User: The target is an autotransporter-associated beta strand repeat-containing protein from Salmonella enterica: MVKSGDDVLTLSGANSYSGGSLISGGTLVATNVEALGTGDVTNNAVLELNTGGTFDNAISGSGQVVKSGDETLTLSGANSYTGGTLISG

The starting antibody Fv, numbered sequentially along its heavy (HC) and light (LC) chains, is: VH: QVQLVQSGAEVKKPGASVKVSCKAFGYTFTDYGIHWVRQAPGQGLEWVGWINTRHGITNYAQKFQGRVTMTRDTSISTAYMELSRLRSDDTAVYYCARQGYSDENQTIWGQGTMVTVSS VL: DIQMTQSPSSVSASVGDRVTIACRASESILFLLNWYQQRPGKAPQLLIYAANTLASGVPSRFSGSGSGTDFTLTINSLQPEDFATYYCQQHIIIPYTFGGGTKLEIK

Predicted structure:
Amino acid sequence: MVKSGDDVLTLSGANSYSGGSLISGGTLVATNVEALGTGDVTNNAVLELNTGGTFDNAISGSGQVVKSGDETLTLSGANSYTGGTLISG
Amino acid sequence: QVQLVQSGAEVKKPGASVKVSCKAFGYTFTDYGIHWVRQAPGQGLEWVGWINTRHGITNYAQKFQGRVTMTRDTSISTAYMELSRLRSDDTAVYYCARQGYSDENQTIWGQGTMVTVSS
Amino acid sequence: DIQMTQSPSSVSASVGDRVTIACRASESILFLLNWYQQRPGKAPQLLIYAANTLASGVPSRFSGSGSGTDFTLTINSLQPEDFATYYCQQHIIIPYTFGGGTKLEIK
């Protein structure tokens, strides 16, 4: 899956694709820990995780990760992203 | 219908700052980030930076890091770019833009703002 | 930073000609390449995104091709309104760098 426009895209369902995700522009909001399937996530823009539970996809790239919402989220993947983490919410 | 409208031309002296505004019309401002791109007279396009209007998260080209500040005011659907410690090679037209790739989410550019830096 | 190299820097052509403009990235950008048209005194306009997909309202005489590092913009049957400067831009990773531009002049 590739997200490249400046728009905010919200994914709320669980997805099963395994080919990975690339966020090259704008903001992707996941409201489910399984919203990005099972593959690695390359985030070069903004990935917002508005959910609780365990997000186990490996996150890489130069973009920011935002934790929003009130629920506790665990990041359990082999993460190597460099854009920092913002806690909002 | 969907537009980005920028503030008027500016003439500045070296060492000053300039703040360019970019007001959005016809869409939900916080649903799209805003790029800033500049073009010196007779030259190509140069990406300056980007702001996520939802959270105010910014990313700047390294060349401008420490001199550029991008902000937004969601109550008036307006993005801003401020460039400080101006020098003559900052003379350029500064554009704001939102990128979109469908009929419903089209790419829109502002009209550009000329900033002239001269002693 | 990913460097984008355009060639040629300028080209003169006649109405009806086929024109090809090249863009090369310093590392793979997959298919994440935009082409813009800029007419004199105007803001740029998106022409092509994702290497080969025409933006809304763009005439079919424009086409894009390539992936990885080597990309091409082609204009078939050049029209007088195609007199402009053309820029490529990668959008895989910040900073979203532009090519140096290709100025198309009508003979």
């Amino acid at each position: 899956m590739v997200k490249s426009g400046d728009d905010v895209l919200t994914l709320s369902g669980a997805n099963s694709y395994s080919g990975g995700s690339l966020i090259s522009g704008g903001t992707l909001v996941a409201t489910n820990v399984e919203a990005l399937g099972t593959g690695d996530v390359t985030n070069n823009a903004v990935l917002e995780l508005n959910t609780g539970g365990t997000f186990d996809n490996a996150i890489s790239g130069s973009g920011q990760v935002v934790k929003s919402g009130d629920e506790t989220l665990t990041l359990s993947g082999a993460n190597s992203y460099t854009g920092g983490t913002l806690i909002s919410g | 219908q969907v537009q980005l409208v920028q503030s008027g031309a500016e003439v500045k002296k070296p060492g000053a700052s300039v703040k360019v505004s970019c007001k959005a019309f016809g869409y939900t401002f916080t649903d799209y980030g805003i790029h800033w791109v500049r073009q010196a007279p007779g030259q190509g396009l140069e990406w300056v930076g980007w702001i996520n209007t939802r959270h105010g998260i910014t990313n700047y080209a390294q060349k401008f890091q420490g001199r550029v500040t991008m902000t937004r005011d969601t109550s008036i659907s307006t993005a801003y770019m401020e460039l400080s410690r101006l020098r003559s090679d900052d003379t350029a037209v500064y554009y704001c833009a939102r990128q979109g790739y469908s009929d419903e989410n089209q790419t829109i550019w502002g009209q550009g703002t000329m900033v002239t830096v001269s002693s | 930073d990913i460097q984008m190299t355009q060639s040629p820097s300028s080209v003169s052509a006649s109405v009806g000609d086929r024109v090809t403009i090249a863009c090369r990235a310093s590392e793979s950008i997959l298919f994440l390449l935009n082409w813009y048209q800029q007419r004199p005194g105007k803001a740029p306009q998106l022409l092509i995104y994702a290497a080969n997909t025409l933006a809304s309202g763009v005439p079919s005489r424009f086409s894009g091709s390539g992936s990885g590092t080597d990309f091409t913009l082609t204009i078939n049957s050049l029209q007088p309104e195609d007199f402009a400067t053309y820029y490529c831009q990668q959008h895989i990773i910040i900073p979203y760098t532009f090519g140096g531009g290709t100025k198309l002049e009508i003979k």

All structures and outcomes here are computed predictions, not measurements.

What does HC Gln99 to Phe do?

Reply: The variant is predicted to bind more tightly and becomes the parent sequence. This CDR-H3 position keeps its backbone hydrogen bonds to target Asp6, though it stops packing there. HC Asn52 gains contact with target Val46, while HC His55 loses its packing on target Glu48. These shifts don't clearly explain the gain.

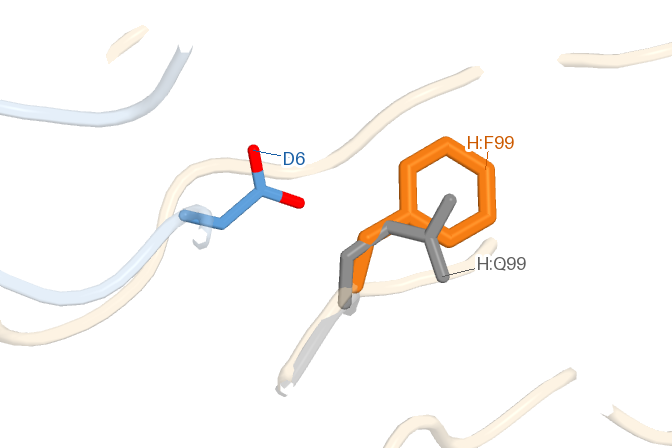
HC Gln99 to Phe beside target Asp6, with the old side chain gray, the new one orange and the target blue. The close-ups each come from a single predicted structure, whose polar contacts are dashed; the text counts only contacts that most of the models share.

User: What about HC Gly33 to Ser with HC Tyr101 to Ser?

Reply: Predicted binding is stronger, and both replacements carry forward. In CDR-H1, Ser33 retains the backbone hydrogen bond to target Asp6 and adds packing, perhaps filling a small gap. HC Ser101 touches target Asp7, whereas tyrosine lies against Ser4 and Gly5. Neither replacement can be credited alone.

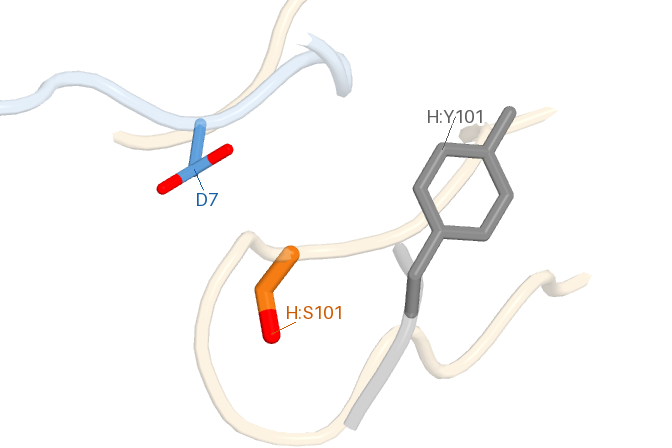
HC Tyr101 to Ser near target Asp7, with the old binder overlaid on the new pose.

User: And HC Asp31 to Arg with HC Ser33 to Tyr?

Reply: This pair is predicted to destabilize the complex greatly, so the parent sequence stays. The original residues make backbone hydrogen bonds to target Val8 and Asp6, but the variant has no reliable pose to compare. Tyrosine may be too bulky for serine's place.

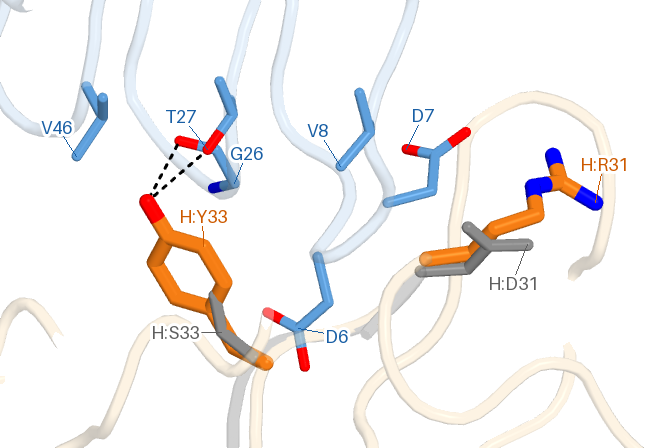
HC Asp31 to Arg and Ser33 to Tyr near target Asp6, Val8 and Gly26.

User: How does HC Arg54 to Lys fare with HC Phe99 to His?

Reply: It is predicted to bind more weakly. In CDR-H2, Lys54 preserves the salt bridge to target Glu48 but loses contact with Thr27. HC His99 gains packing and a side-chain hydrogen bond at target Asp6, while the bond between their backbones disappears. A new hydrogen bond from LC His91 to target Ser4 apparently doesn't compensate.

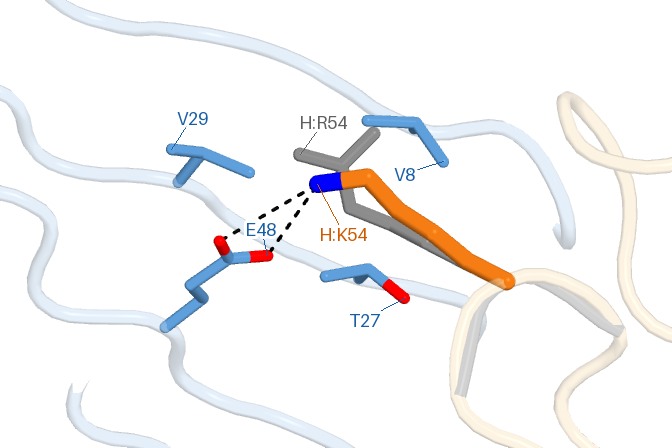
HC Arg54 to Lys near target Val8, Thr27 and Glu48.

User: What happens with HC Tyr32 to Pro and HC Ser33 to Ile?

Reply: Predicted binding is far weaker. Tyrosine rests against target Asp6 and Asp7, whereas proline only grazes Asp6. HC Ile33 contacts target Asp6 and Gly26, but the backbone-to-backbone bonds from HC positions 31, 33 and 99 vanish. Rigid proline, branched isoleucine or both may distort the loop.

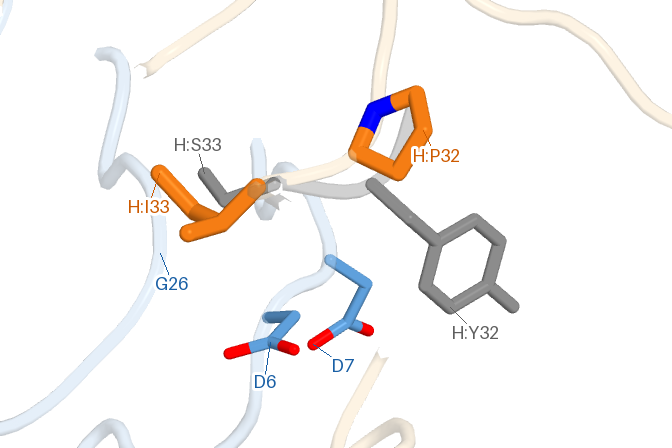
HC Tyr32 to Pro and Ser33 to Ile near target Asp6, Asp7 and Gly26.

User: What about LC Leu32 to Gly with LC Ile93 to Arg?

Reply: Together they are predicted to destabilize the complex. Glycine gives up leucine's hydrophobic contact between CDR-L1 and target Val2, a plausible cost. In CDR-L3, arginine meets target Asn44 as isoleucine does. The backbones of HC Phe99 and target Asp6 also lose their hydrogen bond.

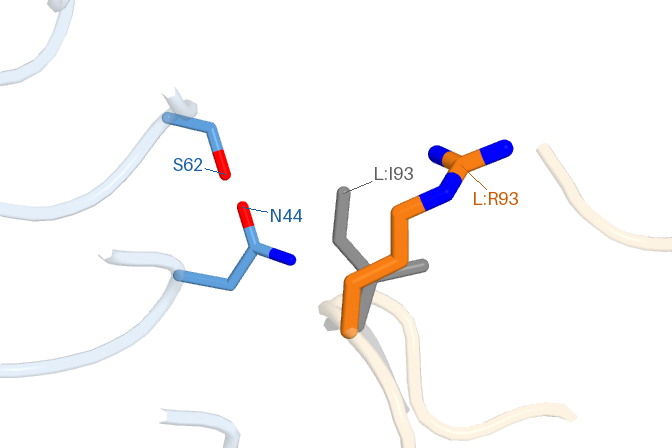
LC Ile93 to Arg near target Asn44 and Ser62.

User: And a round with HC Tyr32 to Arg and HC Ile57 to His?

Reply: The variant is predicted to bind more weakly. HC Arg32 still lies against target Asp6 and Asp7, yet forms no salt bridge. HC His57 keeps target Val46 and Gln64 but loses Leu86, suggesting that this largely nonpolar patch suits isoleucine better. HC Phe99 again loses its bond to the target backbone.

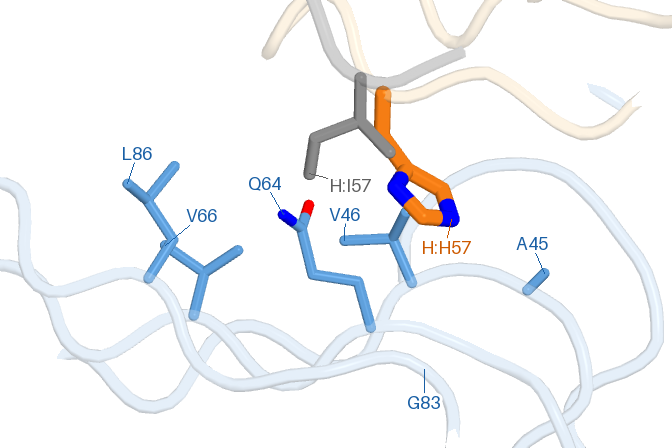
HC Ile57 to His near target Val46, Gln64 and Leu86.

User: What follows from HC Arg54 to Thr with HC Phe99 to Val?

Reply: Predicted binding is much weaker. Short, neutral threonine loses the salt bridge to target Glu48 and the packing on Thr27, and hardly reaches Val8. HC Val99 keeps the backbone bonds to target Asp6. That points toward the missing arginine, although valine may contribute.

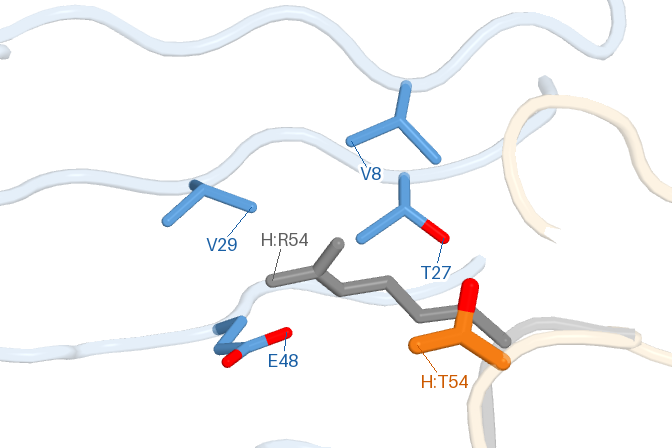
HC Arg54 to Thr near target Val8, Thr27 and Glu48.

User: How about HC Asp31 to Arg with HC His55 to Tyr?

Reply: This combination is predicted to bind more weakly. HC Arg31 keeps the backbone bond to target Val8 and adds a side-chain bond. HC Tyr55 retains the hydrogen bond to target Glu48 and extends its packing beyond Val66 to Glu48, Leu86 and Ser88. HC Asn105 also engages target Asp7, though HC Arg54 leaves target Val8. With so much gained, the contacts don't explain the outcome.

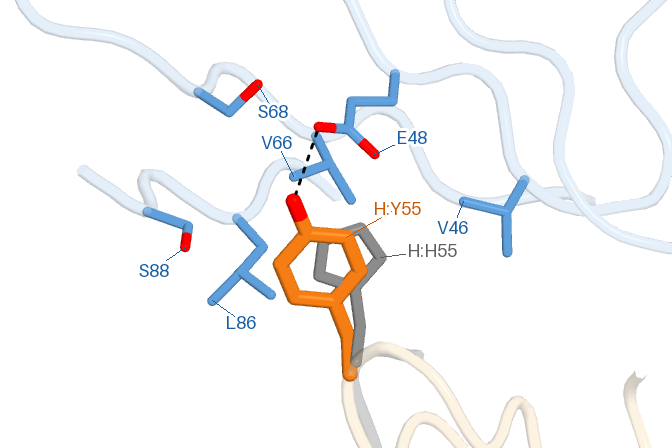
HC His55 to Tyr near target Glu48, Val66, Leu86 and Ser88.

User: What do HC Asn52 to Glu and HC Arg54 to Met do?

Reply: They are predicted to destabilize the complex. HC Glu52 stays against target Val46 but loses the hydrogen bond to Thr27, and methionine makes no lasting contact. Removing the salt bridge while adding negative charge probably suits target Glu48 poorly. HC Phe99 also loses its bond to the target backbone.

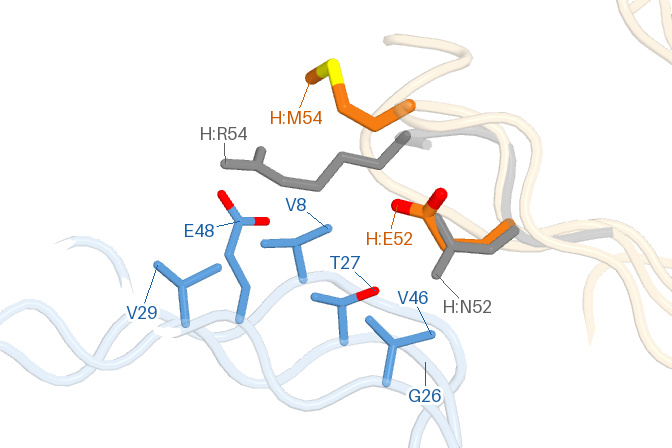
HC Asn52 to Glu and Arg54 to Met near target Thr27, Val46 and Glu48.

User: And HC Asn52 to Lys with HC Ile57 to Trp?

Reply: Predicted binding is far weaker, and no dependable pose emerges. In the parent sequence, asparagine bonds to target Thr27, and both residues sit against target Val46. Larger side chains might crowd that shared surface.

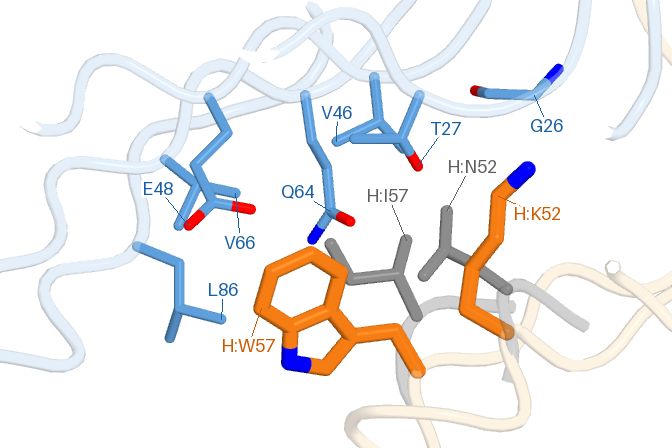
HC Asn52 to Lys and Ile57 to Trp near target Thr27, Val46 and Gln64.

User: What about HC Asp31 to Glu with HC Tyr32 to Asp?

Reply: The pair is predicted to bind more weakly. Both positions keep their contacts, but HC Phe99 loses its bond to the target backbone. Extra negative charge beside target Asp6 and Asp7 may be repulsive.

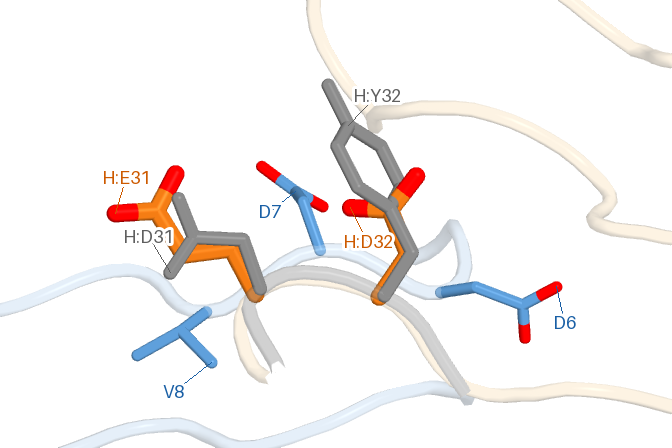
HC Asp31 to Glu and Tyr32 to Asp near target Asp6, Asp7 and Val8.

User: How does a round with HC Tyr32 to Phe and LC Ile94 to Phe go?

Reply: These replacements are predicted to stabilize the complex, and both join the parent sequence. HC Phe32 preserves the packing on target Asp6 and Asp7, suggesting that the hydroxyl is dispensable. LC Phe94 brushes target Asn44 and Ala45, where isoleucine has no persistent contact. HC Asn105 gains packing and a hydrogen bond at target Asp7. Either replacement could be responsible.

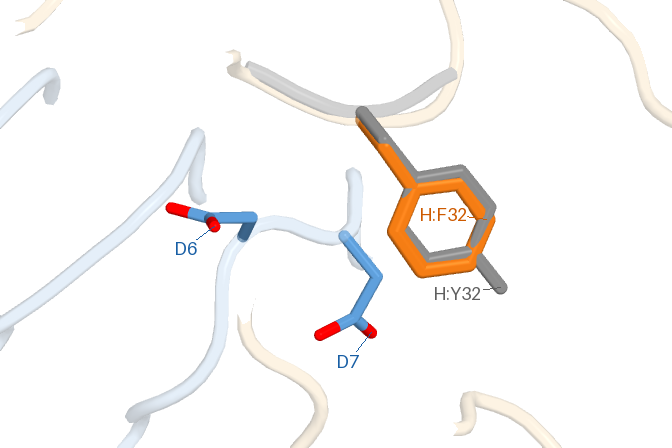
HC Tyr32 to Phe beside target Asp6 and Asp7.

User: And HC Ser101 to Tyr with LC His91 to Asp?

Reply: The variant is predicted to bind more tightly, so both are kept. The restored tyrosine lies against target Ser4 and Gly5, which serine only skims, though HC Asn105 lets go of target Asp7. LC Asp91 keeps histidine's backbone bond to target Ser24. The ring's packing may help, but this round doesn't isolate it, and the reverse replacement also appears in a favorable pair.

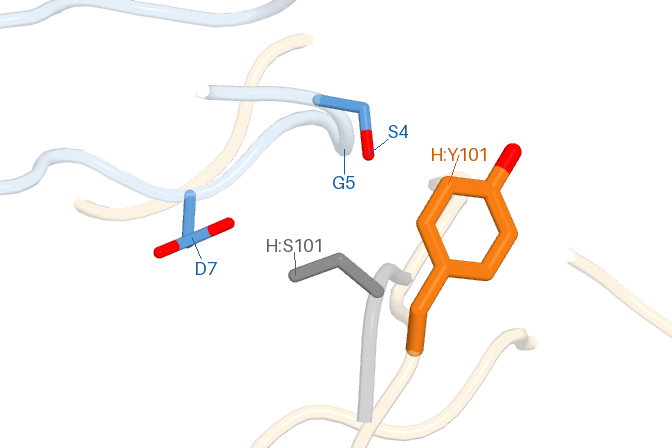
HC Ser101 to Tyr near target Ser4, Gly5 and Asp7.

User: What does LC Ile93 to Gln do?

Reply: Predicted binding is essentially unchanged, and the parent sequence keeps isoleucine. Either side chain rests against target Asn44, so this contact seems to tolerate a polar residue.

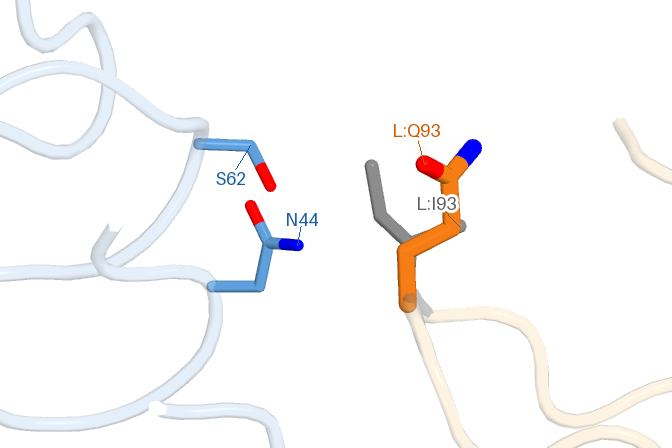
LC Ile93 to Gln near target Asn44 and Ser62.

User: Which design ranks highest overall?

Reply: The one carrying HC Phe32, Ser33 and Phe99 with LC Asp91 and Phe94, which is predicted to bind far more tightly than the start: VH: QVQLVQSGAEVKKPGASVKVSCKAFGYTFTDFSIHWVRQAPGQGLEWVGWINTRHGITNYAQKFQGRVTMTRDTSISTAYMELSRLRSDDTAVYYCARFGYSDENQTIWGQGTMVTVSS VL: DIQMTQSPSSVSASVGDRVTIACRASESILFLLNWYQQRPGKAPQLLIYAANTLASGVPSRFSGSGSGTDFTLTINSLQPEDFATYYCQQDIIFPYTFGGGTKLEIK

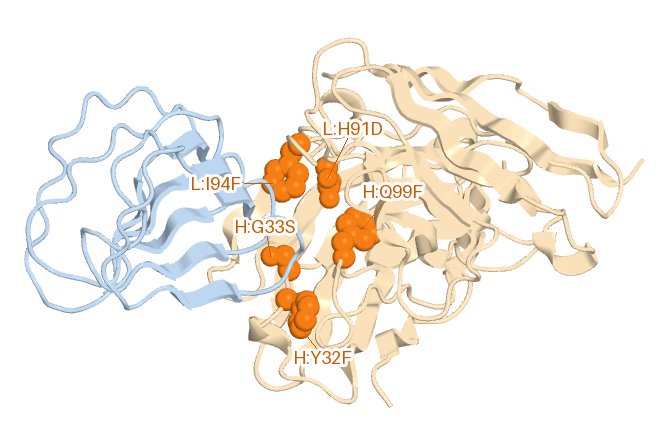
The final complex, with the target pale blue, the binder pale orange and side chains that differ from the start as orange spheres.

User: What does this target want from a binder?

Reply: The predictions favor backbone hydrogen bonds from HC positions 31, 33 and 99 to target Val8 and Asp6, supported by an aromatic ring at HC 32, a small residue at HC 33 and phenylalanine at HC 99. Along the target's strands, they favor HC Asn52 bonding to Thr27, HC Arg54 and His55 engaging Glu48, and a moderately sized hydrophobic residue at HC 57 against Val46. LC Phe31 and Leu32 supply nonpolar cover for target Val2, while CDR-L3 holds target Ser24 and Asn44.

They disfavor proline or charge at HC 32, bulk at HC 33, long charged residues at HC 52, and losing HC Arg54 or LC Leu32. Most of these preferences come from paired replacements, so each remains an inference.